Engineer: The target is a FAS1-like dehydratase domain-containing protein from a Chloroflexota bacterium.

Target sequence: MPDSIVTADMQAMIGREVDEGLSEVTTTGCRLFARAVGHTDPIFYDDAAARGRGYRGIVAPPGYLGTSVDHPERPSSGTIPTPITESHIPYRRILDAGSSYEYLQPVVAGDVIASRSQITRYEERIGSIGPMLITYHQTSYTRQDGTLVARMFGHVIHY

Starting minibinder: GLRVRIDKEPLPGDRIRVRVLVITPDGRVFESTVRLPLEPDQTLQVFVRLLPDGSVEVVIIVR

Predicted structure:
């Protein structure tokens, strides 16, 4: 019988939330992100245009949920816990293999976004290049008034 | 709201397959698949642009 590499300690981590800290959505951040990706809609650049369309301010483009407020020498609680550092796991290559985003409410310049993440499950699988460990996780994004603005569901492959 | 799914699968020879699925708020579905080299120490970012005519562009950046 094949032995699982998912330990009881790993299973105990399922559902434990990690506070990934705060991110500030800034006017410069919205504009730089929009320019880098190639968005042209004025709502990502021009406050008057965004407000004229009914938004609270310059809109954060899809994929931009702010810039971390962390000091570089005092890191946040970090990202979702990864199993790669466990000595018993033989896989050393890692791929951030999937993400599904749901954008539930507009996010605008001036918003402060809190994110909280958790591991939801593990899966051991034989892929096209051999055995893999897949870690599934999710993140909730809330703005300063407590409103849920986005959710992400993702998975990471160790191989 | 807008839903974006990005799937990446490792392939032999330091390559990956990227599949992007976008579901617009009105339920339209867009899908794109590409293969590209990605060395173990590189990262890949995938972004989605929803264009004014209702179409979708996928932007892939390798760093």
């Amino acid at each position: 019988m094949p032995d699982s590499i998912v330990t009881a300690d790993m299973q105990a981590m399922i559902g434990r939330e990690v506070d990934e800290g705060l991110s500030e959505v800034t006017t410069t951040g919205c504009r730089l992100f929009a320019r880098a990706v190639g968005h042209t809609d004025p709502i990502f650049y021009d406050d008057a245009a965004a407000r004229g369309r009914g938004y609270r301010g310059i809109v954060a483009p899809p994929g931009y949920l702010g810039t971390s407020v962390d000091h570089p020498e005092r890191p946040s609680s970090g990202t979702i816990p990864t199993p790669i550092t466990e000595s018993h796991i033989p896989y050393r290559r890692i791929l951030d293999a999937g993400s599904s985003y749901e954008y539930l409410q507009p996010v605008v310049a001036g918003d402060v976004i809190a994110s909280r993440s958790q591991i939801t499950r593990y899966e051991e699988r034989i892929g096209s290049i051999g055995p893999m460990l897949i870690t599934y996780h999710q993140t909730s994004y809330t703005r300063q008034d407590g409103t849920l603005v986005a959710r992400m569901f993702g998975h990471v492959i160790h191989y | 709201g807008l839903r974006v799914r990005i799937d990446k699968e490792p392939l032999p020879g330091d390559r990956i397959r990227v599949r992007v699925l976008v579901i617009t708020p009105d339920g339209r579905v867009f899908e794109s698949t590409v293969r590209l080299p990605l060395e173990p120490d590189q990262t890949l970012q995938v972004f989605v642009r929803l264009l004014p005519d209702g179409s979708v562009e996928v932007v892939i950046i390798v760093r």

Analyst: All structures and binding effects here are computed predictions, not measurements.

Engineer: Would the binder bind better or worse after Ile6→Val, Lys8→Leu, Glu9→Gln and Phe47→Arg?

Analyst: Worse, by prediction. The mutations fall in its first and fourth strands, but neither version has a reliable placement on the target, so contacts cannot explain the drop. The starting design remains the current lead.

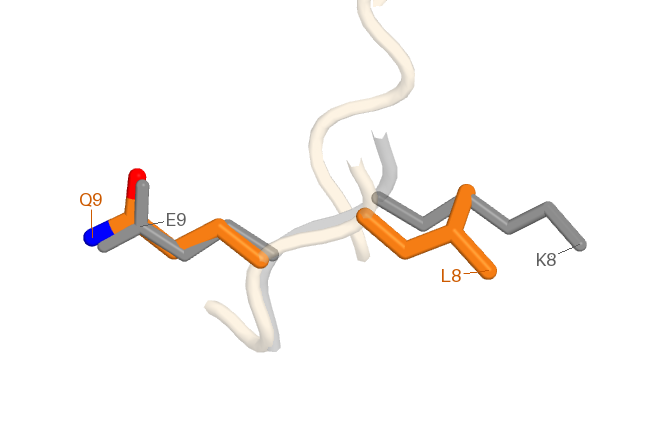
Lys8→Leu and Glu9→Gln, with the old binder laid onto the new pose (old side chains gray, new orange, target residues blue, though none is near enough to draw). Dashes in these pictures mark polar contacts in a single prediction; only those that persist from model to model count as bonds in the text.

Engineer: What's the likely effect of Gly1→Ser, Arg5→His, Asp7→Leu and Glu9→Gln?

Analyst: Likely a large gain in binding. The binder now settles with its first strand along a target strand. Its Ser1 hydrogen-bonds to target Glu102 and lies against Leu104, while its His5 hydrogen-bonds to and rests on target Ser100. Binder Leu7 only grazes target Ala97 and His155, and Gln9 makes no lasting contact. No single mutation can take the credit, and all four carry into the current lead.

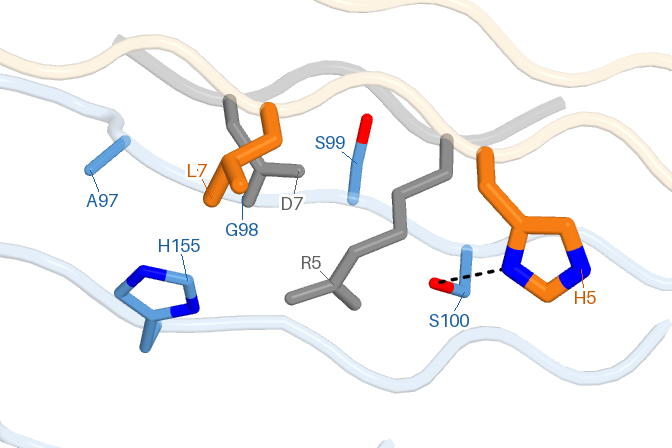
Arg5→His and Asp7→Leu beside target Ala97 through Ser100 and His155.

Engineer: Would Pro12→Ala with Arg49→Thr strengthen the binder's grip?

Analyst: No, the predicted grip weakens sharply, and no dependable pose remains. In the current lead, loop residue Pro12 rests on target Ile129. Arg49, in the fourth strand, lies along target Val37, Gly38 and His39, hydrogen-bonding to the backbone of the first two. Threonine probably lacks that reach, though losing the rigid proline could also matter.

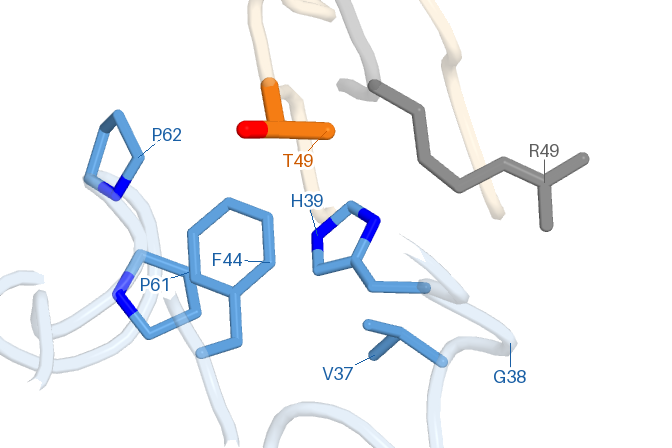
Arg49→Thr near target Val37, Gly38, His39 and Pro62.

Engineer: Consider Leu2→Met with His5→Arg. Does that raise, lower or preserve binding?

Analyst: It lowers predicted binding greatly, leaving the pose uncertain. Binder Leu2 normally nestles against target Pro62 and Tyr103 and forms a backbone hydrogen bond with Tyr103. With the His5 contact to target Ser100 also altered, either mutation could be responsible.

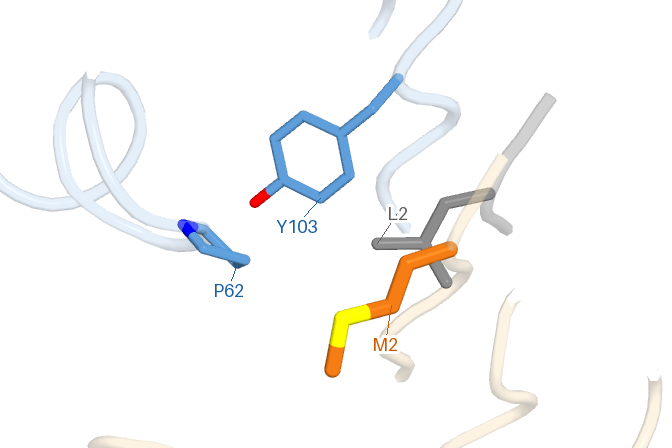
Leu2→Met beside target Pro62 and Tyr103.

Engineer: I only have budget for mutants that improve binding. Does His5→Arg alone qualify?

Analyst: It doesn't; predicted binding goes far down. Restoring the original arginine is enough to lose the defined pose, which suggests histidine contributed to the earlier gain. Its compact ring may meet target Ser100 at a distance that suits a long, charged chain poorly.

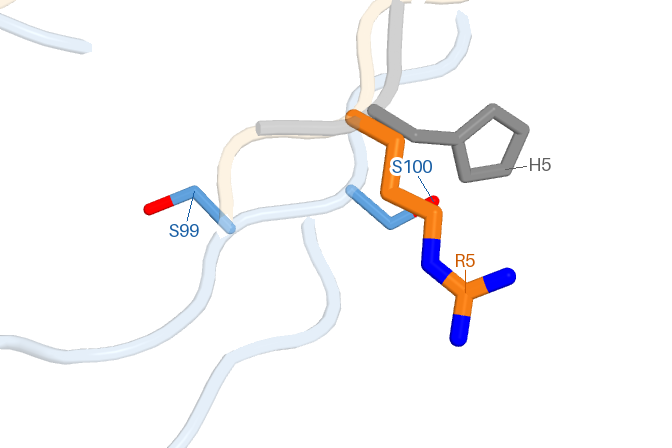
His5→Arg beside target Ser99 and Ser100.

Engineer: Predict which way Leu2→Tyr with Leu11→Met shifts affinity.

Analyst: Downward; affinity likely drops steeply, and the binder has no clear placement. Its Leu11, late in the first strand, only brushed target Ile129, whereas Leu2 sat against Pro62 and Tyr103. A bulky tyrosine may fit there badly, but the two mutations aren't separated.

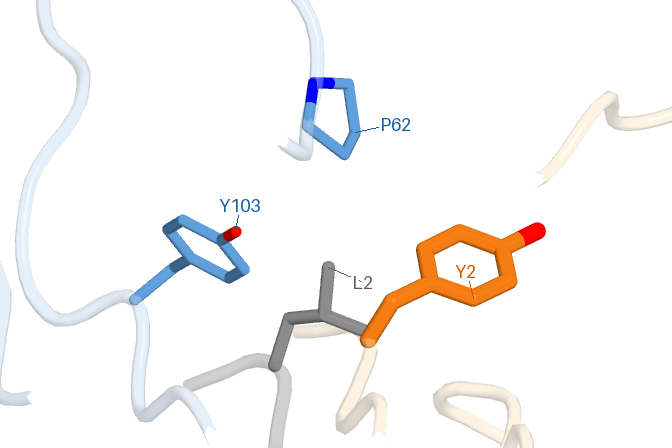
Leu2→Tyr beside target Pro62 and Tyr103.

Engineer: Better or worse after Leu38→Phe and Arg49→Glu?

Analyst: Much worse, apparently, despite new predicted contacts. Binder Phe38 reaches from its loop to target Leu95, which leucine did not, and binder Pro52 meets target Asp41. Glu49 hydrogen-bonds to target His39 and the Gly63 backbone and touches Pro61, but gives up arginine's bonds to Val37 and Gly38. Glutamate cannot donate hydrogen bonds to backbone carbonyls as arginine can, which may contribute. Binder Asp14 also loses its salt bridge with target Arg93.

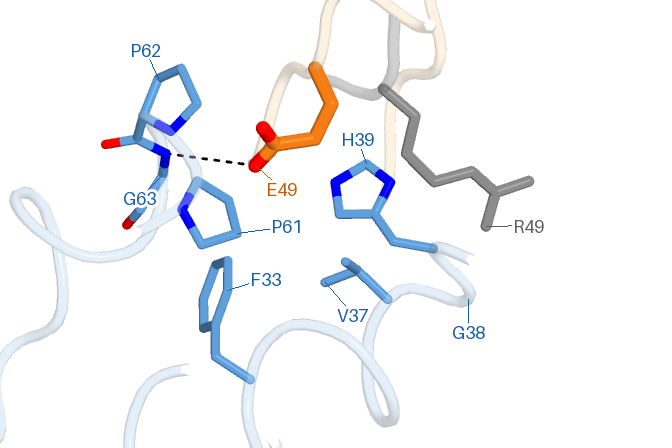
Arg49→Glu among target Val37, Gly38, His39, Pro61 and Gly63.

Engineer: What's the likely effect of Pro40→Trp?

Analyst: Likely a loss in binding. The binder's loop proline leans on target Arg93, while the larger tryptophan finds no stable partner. Binder Asp41 picks up target Leu95, but Arg49 loses its bond to the target's Val37 backbone. Proline may help by holding the loop in shape.

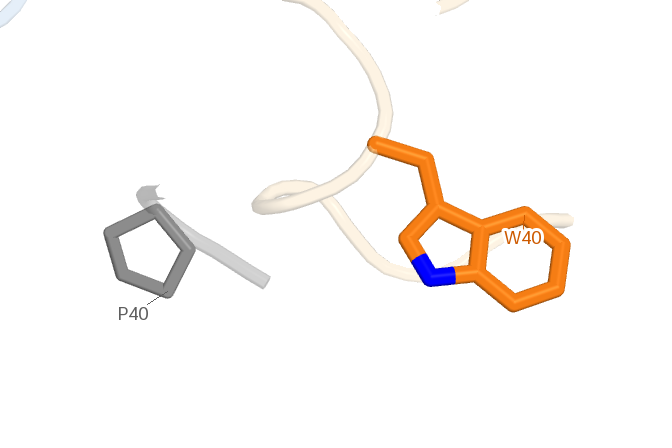
Pro40→Trp, with the old binder laid onto the new pose and no target residue near enough to draw.

Engineer: Would Leu2→Met by itself strengthen the grip?

Analyst: No, the modelled grip is far weaker. Methionine keeps the contact with target Pro62 and the backbone bond to Tyr103, but no longer packs against Tyr103. Binder Lys8 gains a contact with target Asp96 without making up the loss. Leucine's forked tip seems to fill this site better than a flexible, unbranched chain.

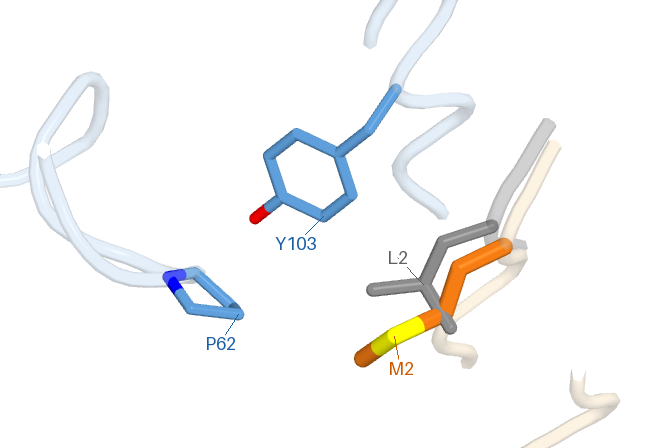
Leu2→Met beside target Pro62 and Tyr103.

Engineer: Does Ser1→Gln raise, lower or preserve binding?

Analyst: It lowers predicted binding substantially. Serine's hydrogen bond to target Glu102 and its contact with Leu104 give way to a glancing touch on Tyr103. Binder Lys8 also leaves target Leu95. Glutamine is polar too, but probably too long to make the same bond from the binder's tip.

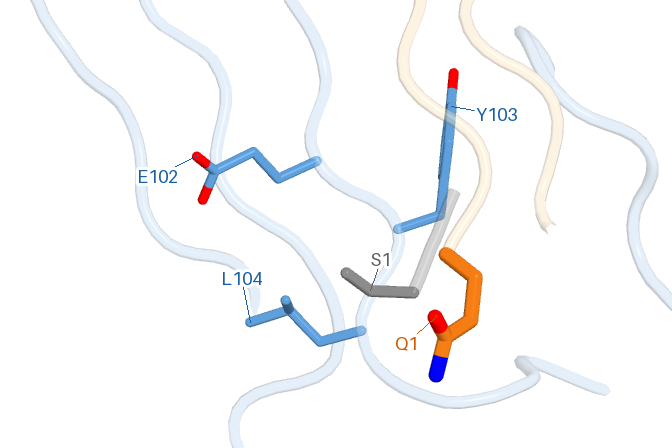
Ser1→Gln near target Glu102, Tyr103 and Leu104.

Engineer: Does a mutant with Val4→Lys, His5→Thr, Ile16→Trp and Val59→Leu earn a place in my budget?

Analyst: It doesn't; computed binding falls heavily, with no trustworthy pose. Four strand positions that touch the target change together. Val4 pairs with the target's Tyr101 backbone and lies against Tyr103, His5 meets Ser100, Ile16 meets Leu95, and Val59 meets Val37. Charge or extra bulk could spoil the nonpolar contacts, but the blame can't be assigned.

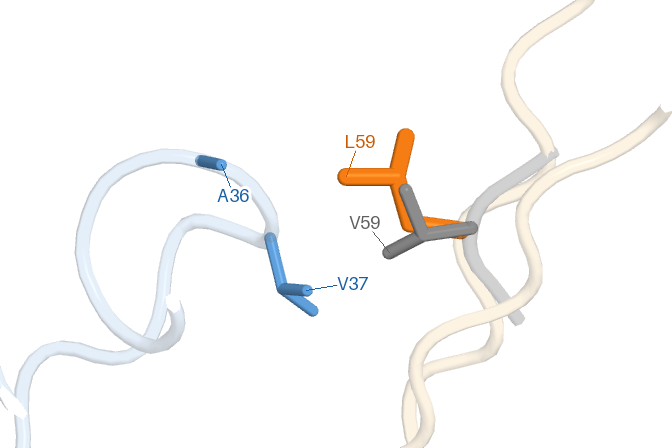
Val59→Leu near target Ala36 and Val37, with the mutant laid onto the earlier design's pose.

Engineer: In which direction does Val48→Ile shift affinity?

Analyst: Upward; affinity likely rises. Valine, in the binder's fourth strand, only skimmed target His39 and Pro62. Isoleucine sits against Pro62, and its backbone hydrogen-bonds to His39. One extra carbon plausibly closes a small gap while keeping the branched shape that strands favor. This mutant becomes the current lead.

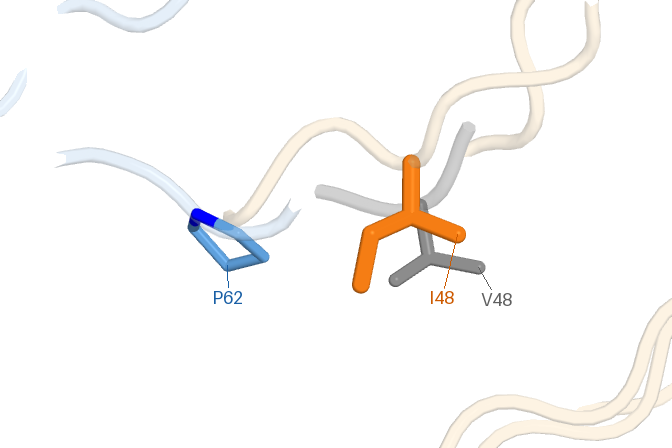
Val48→Ile beside target Pro62.

Engineer: Would the binder do better or worse after Val59→His?

Analyst: Far worse, in the prediction. Valine in the fifth strand rests on target Val37, whereas histidine holds no lasting contact. Binder Ile48 also loses target Pro62, and Arg49 loses its bond to the target's Val37 backbone. A polar ring at this nonpolar spot may unsettle the neighboring contacts.

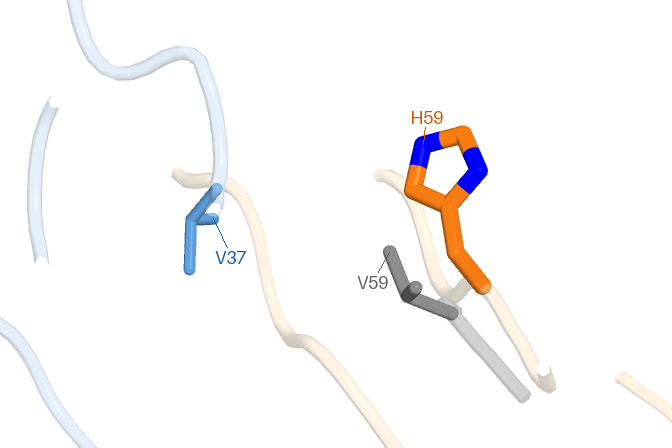
Val59→His near target Val37.

Engineer: What should I expect from Leu2→Ile with Leu11→Met?

Analyst: Likely a large loss in binding, with the pose unresolved. Isoleucine branches closer to the backbone than leucine and may not fit against target Pro62 and Tyr103. Methionine also replaces the binder leucine that grazes target Ile129, so the cause remains uncertain.

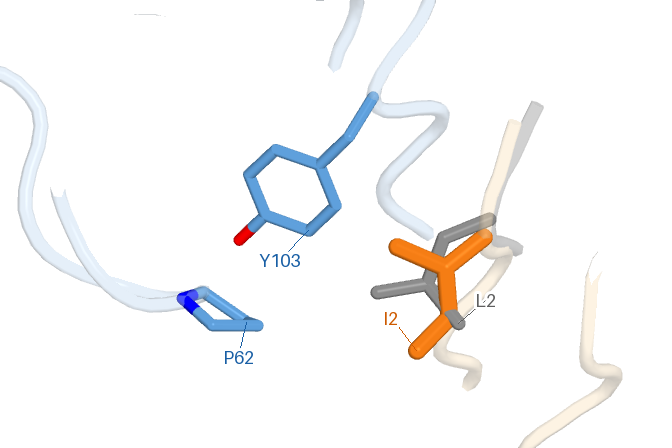
Leu2→Ile beside target Pro62 and Tyr103.

Engineer: Would Phe47→Leu tighten the grip?

Analyst: No, it loosens the predicted grip markedly. The binder's fourth-strand phenylalanine covers both Phe33 and Val37 on a target helix. Leucine keeps only Val37, and binder Ile48 slips off target Pro62. Spanning this patch seems to take the breadth of an aromatic ring.

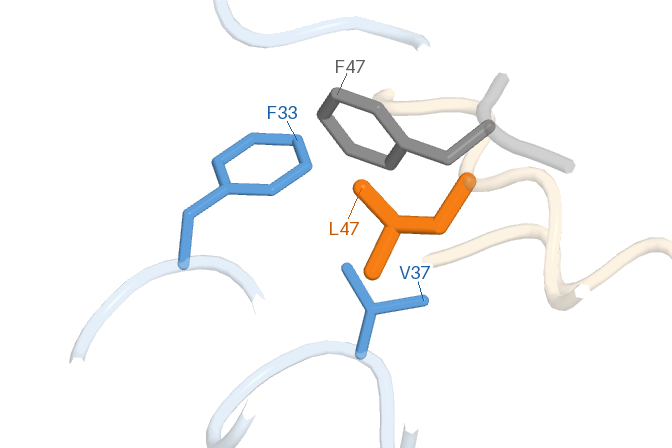
Phe47→Leu beside target Phe33 and Val37.

Engineer: Consider Leu2→Tyr with Leu11→Val. Is binding raised, lowered or preserved?

Analyst: Lowered a great deal, as modelled. Binder Tyr2 retains the backbone bond to target Tyr103 but packs against neither it nor Pro62. Binder Val11 brushes target Ile129 much as leucine did. That points toward position 2, without isolating it.

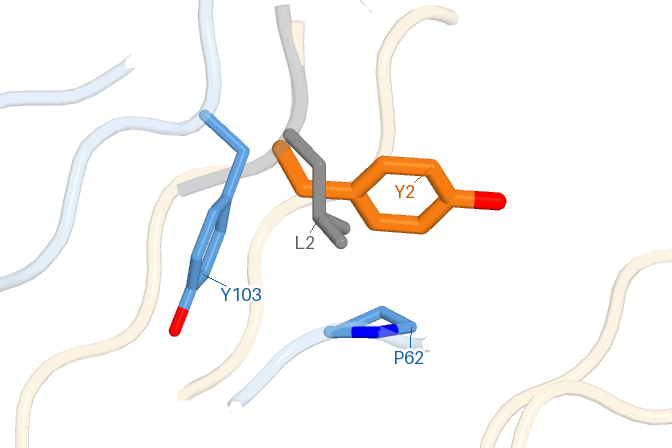
Leu2→Tyr near target Pro62 and Tyr103.

Engineer: Does Leu2→Met with Val4→Ile qualify as an improvement?

Analyst: It doesn't; expected binding goes well down. Binder Ile4 keeps valine's backbone bond to target Tyr101 and its contact with Tyr103. Met2 again loses its packing against Tyr103, and binder Ile16 leaves target Leu95. The methionine was costly on its own, and isoleucine evidently doesn't rescue it.

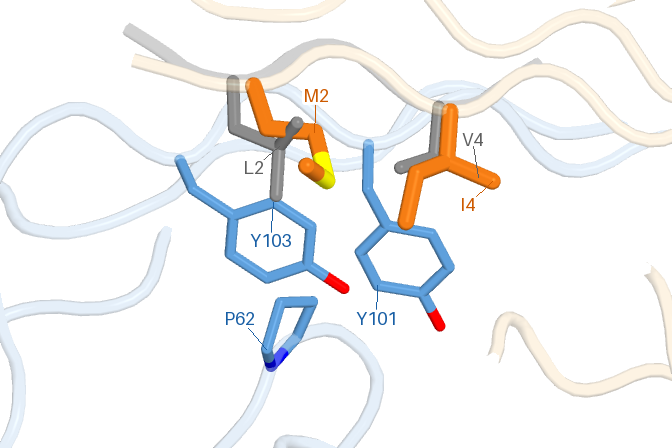
Leu2→Met and Val4→Ile near target Pro62, Tyr101 and Tyr103.

Engineer: Predict which way Leu44→Val with Ile61→Tyr moves affinity.

Analyst: Upward; affinity likely increases. Binder position 44, in the fourth strand, has no persistent target contact with either residue. In the fifth strand, Tyr61 hydrogen-bonds to the backbone of target Ala36, which isoleucine never reached. The backbone of binder Leu38 gains a bond to target Arg93, while binder Ile16 loses target Leu95. Tyrosine's length and hydroxyl offer a plausible explanation, though neither mutation appears alone. Both carry into the current lead.

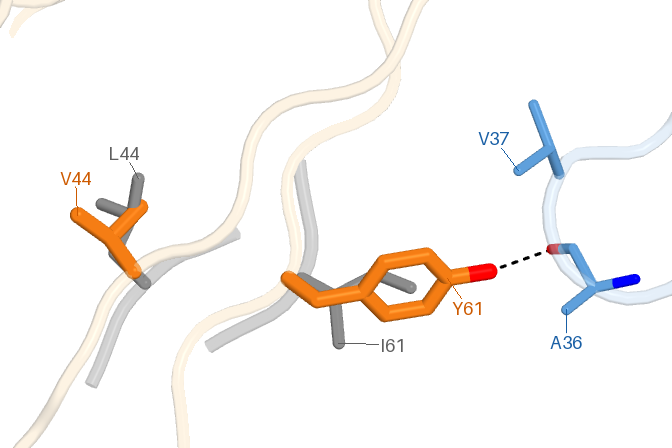
Ile61→Tyr and Leu44→Val, with target Ala36 and Val37.

Engineer: Which design is best overall?

Analyst: That last mutant, which has a confidently modelled interface and is predicted to bind far better than the start. It carries Gly1→Ser, Arg5→His, Asp7→Leu, Glu9→Gln, Leu44→Val, Val48→Ile and Ile61→Tyr.

Final sequence: SLRVHILKQPLPGDRIRVRVLVITPDGRVFESTVRLPLEPDQTVQVFIRLLPDGSVEVVIYVR

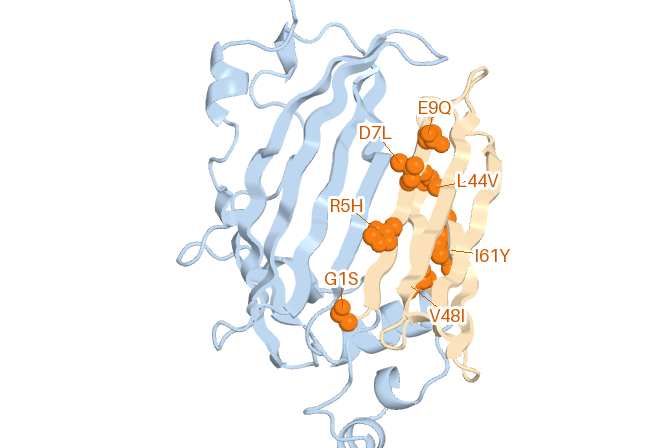
The final complex, with the target pale blue, the binder pale orange and side chains that differ from the start as orange spheres.

Engineer: So what does this target want from a binder?

Analyst: The predictions favor a strand that pairs with the target's own, with binder positions 2, 4, 6 and 8 bonding to the backbone of target Tyr103, Tyr101, Ser99 and Ala97. Along it, they favor a short polar serine at 1 for target Glu102, leucine at 2 for Pro62 and Tyr103, and histidine at 5 for Ser100. Further on, binder prolines 10 and 12 rest on target Ile129, while Asp14 and Pro40 engage target Arg93.

Around the target's helix and following loop, they favor aromatic Phe47 over Phe33 and Val37, branched Ile48 against Pro62, and Arg49 reaching the Val37 backbone. Binder Leu50 adds contacts with target His39 and Pro62, and Tyr61 appears useful for bonding to target Ala36.

They argue against longer side chains at binder positions 1 and 5, replacing Leu2, tryptophan at 40, shrinking Phe47 and histidine at 59. Replacing Arg49 also looks risky, though it only occurs alongside other mutations. Here, even a similar side chain can lose much of the predicted binding when its shape no longer fits.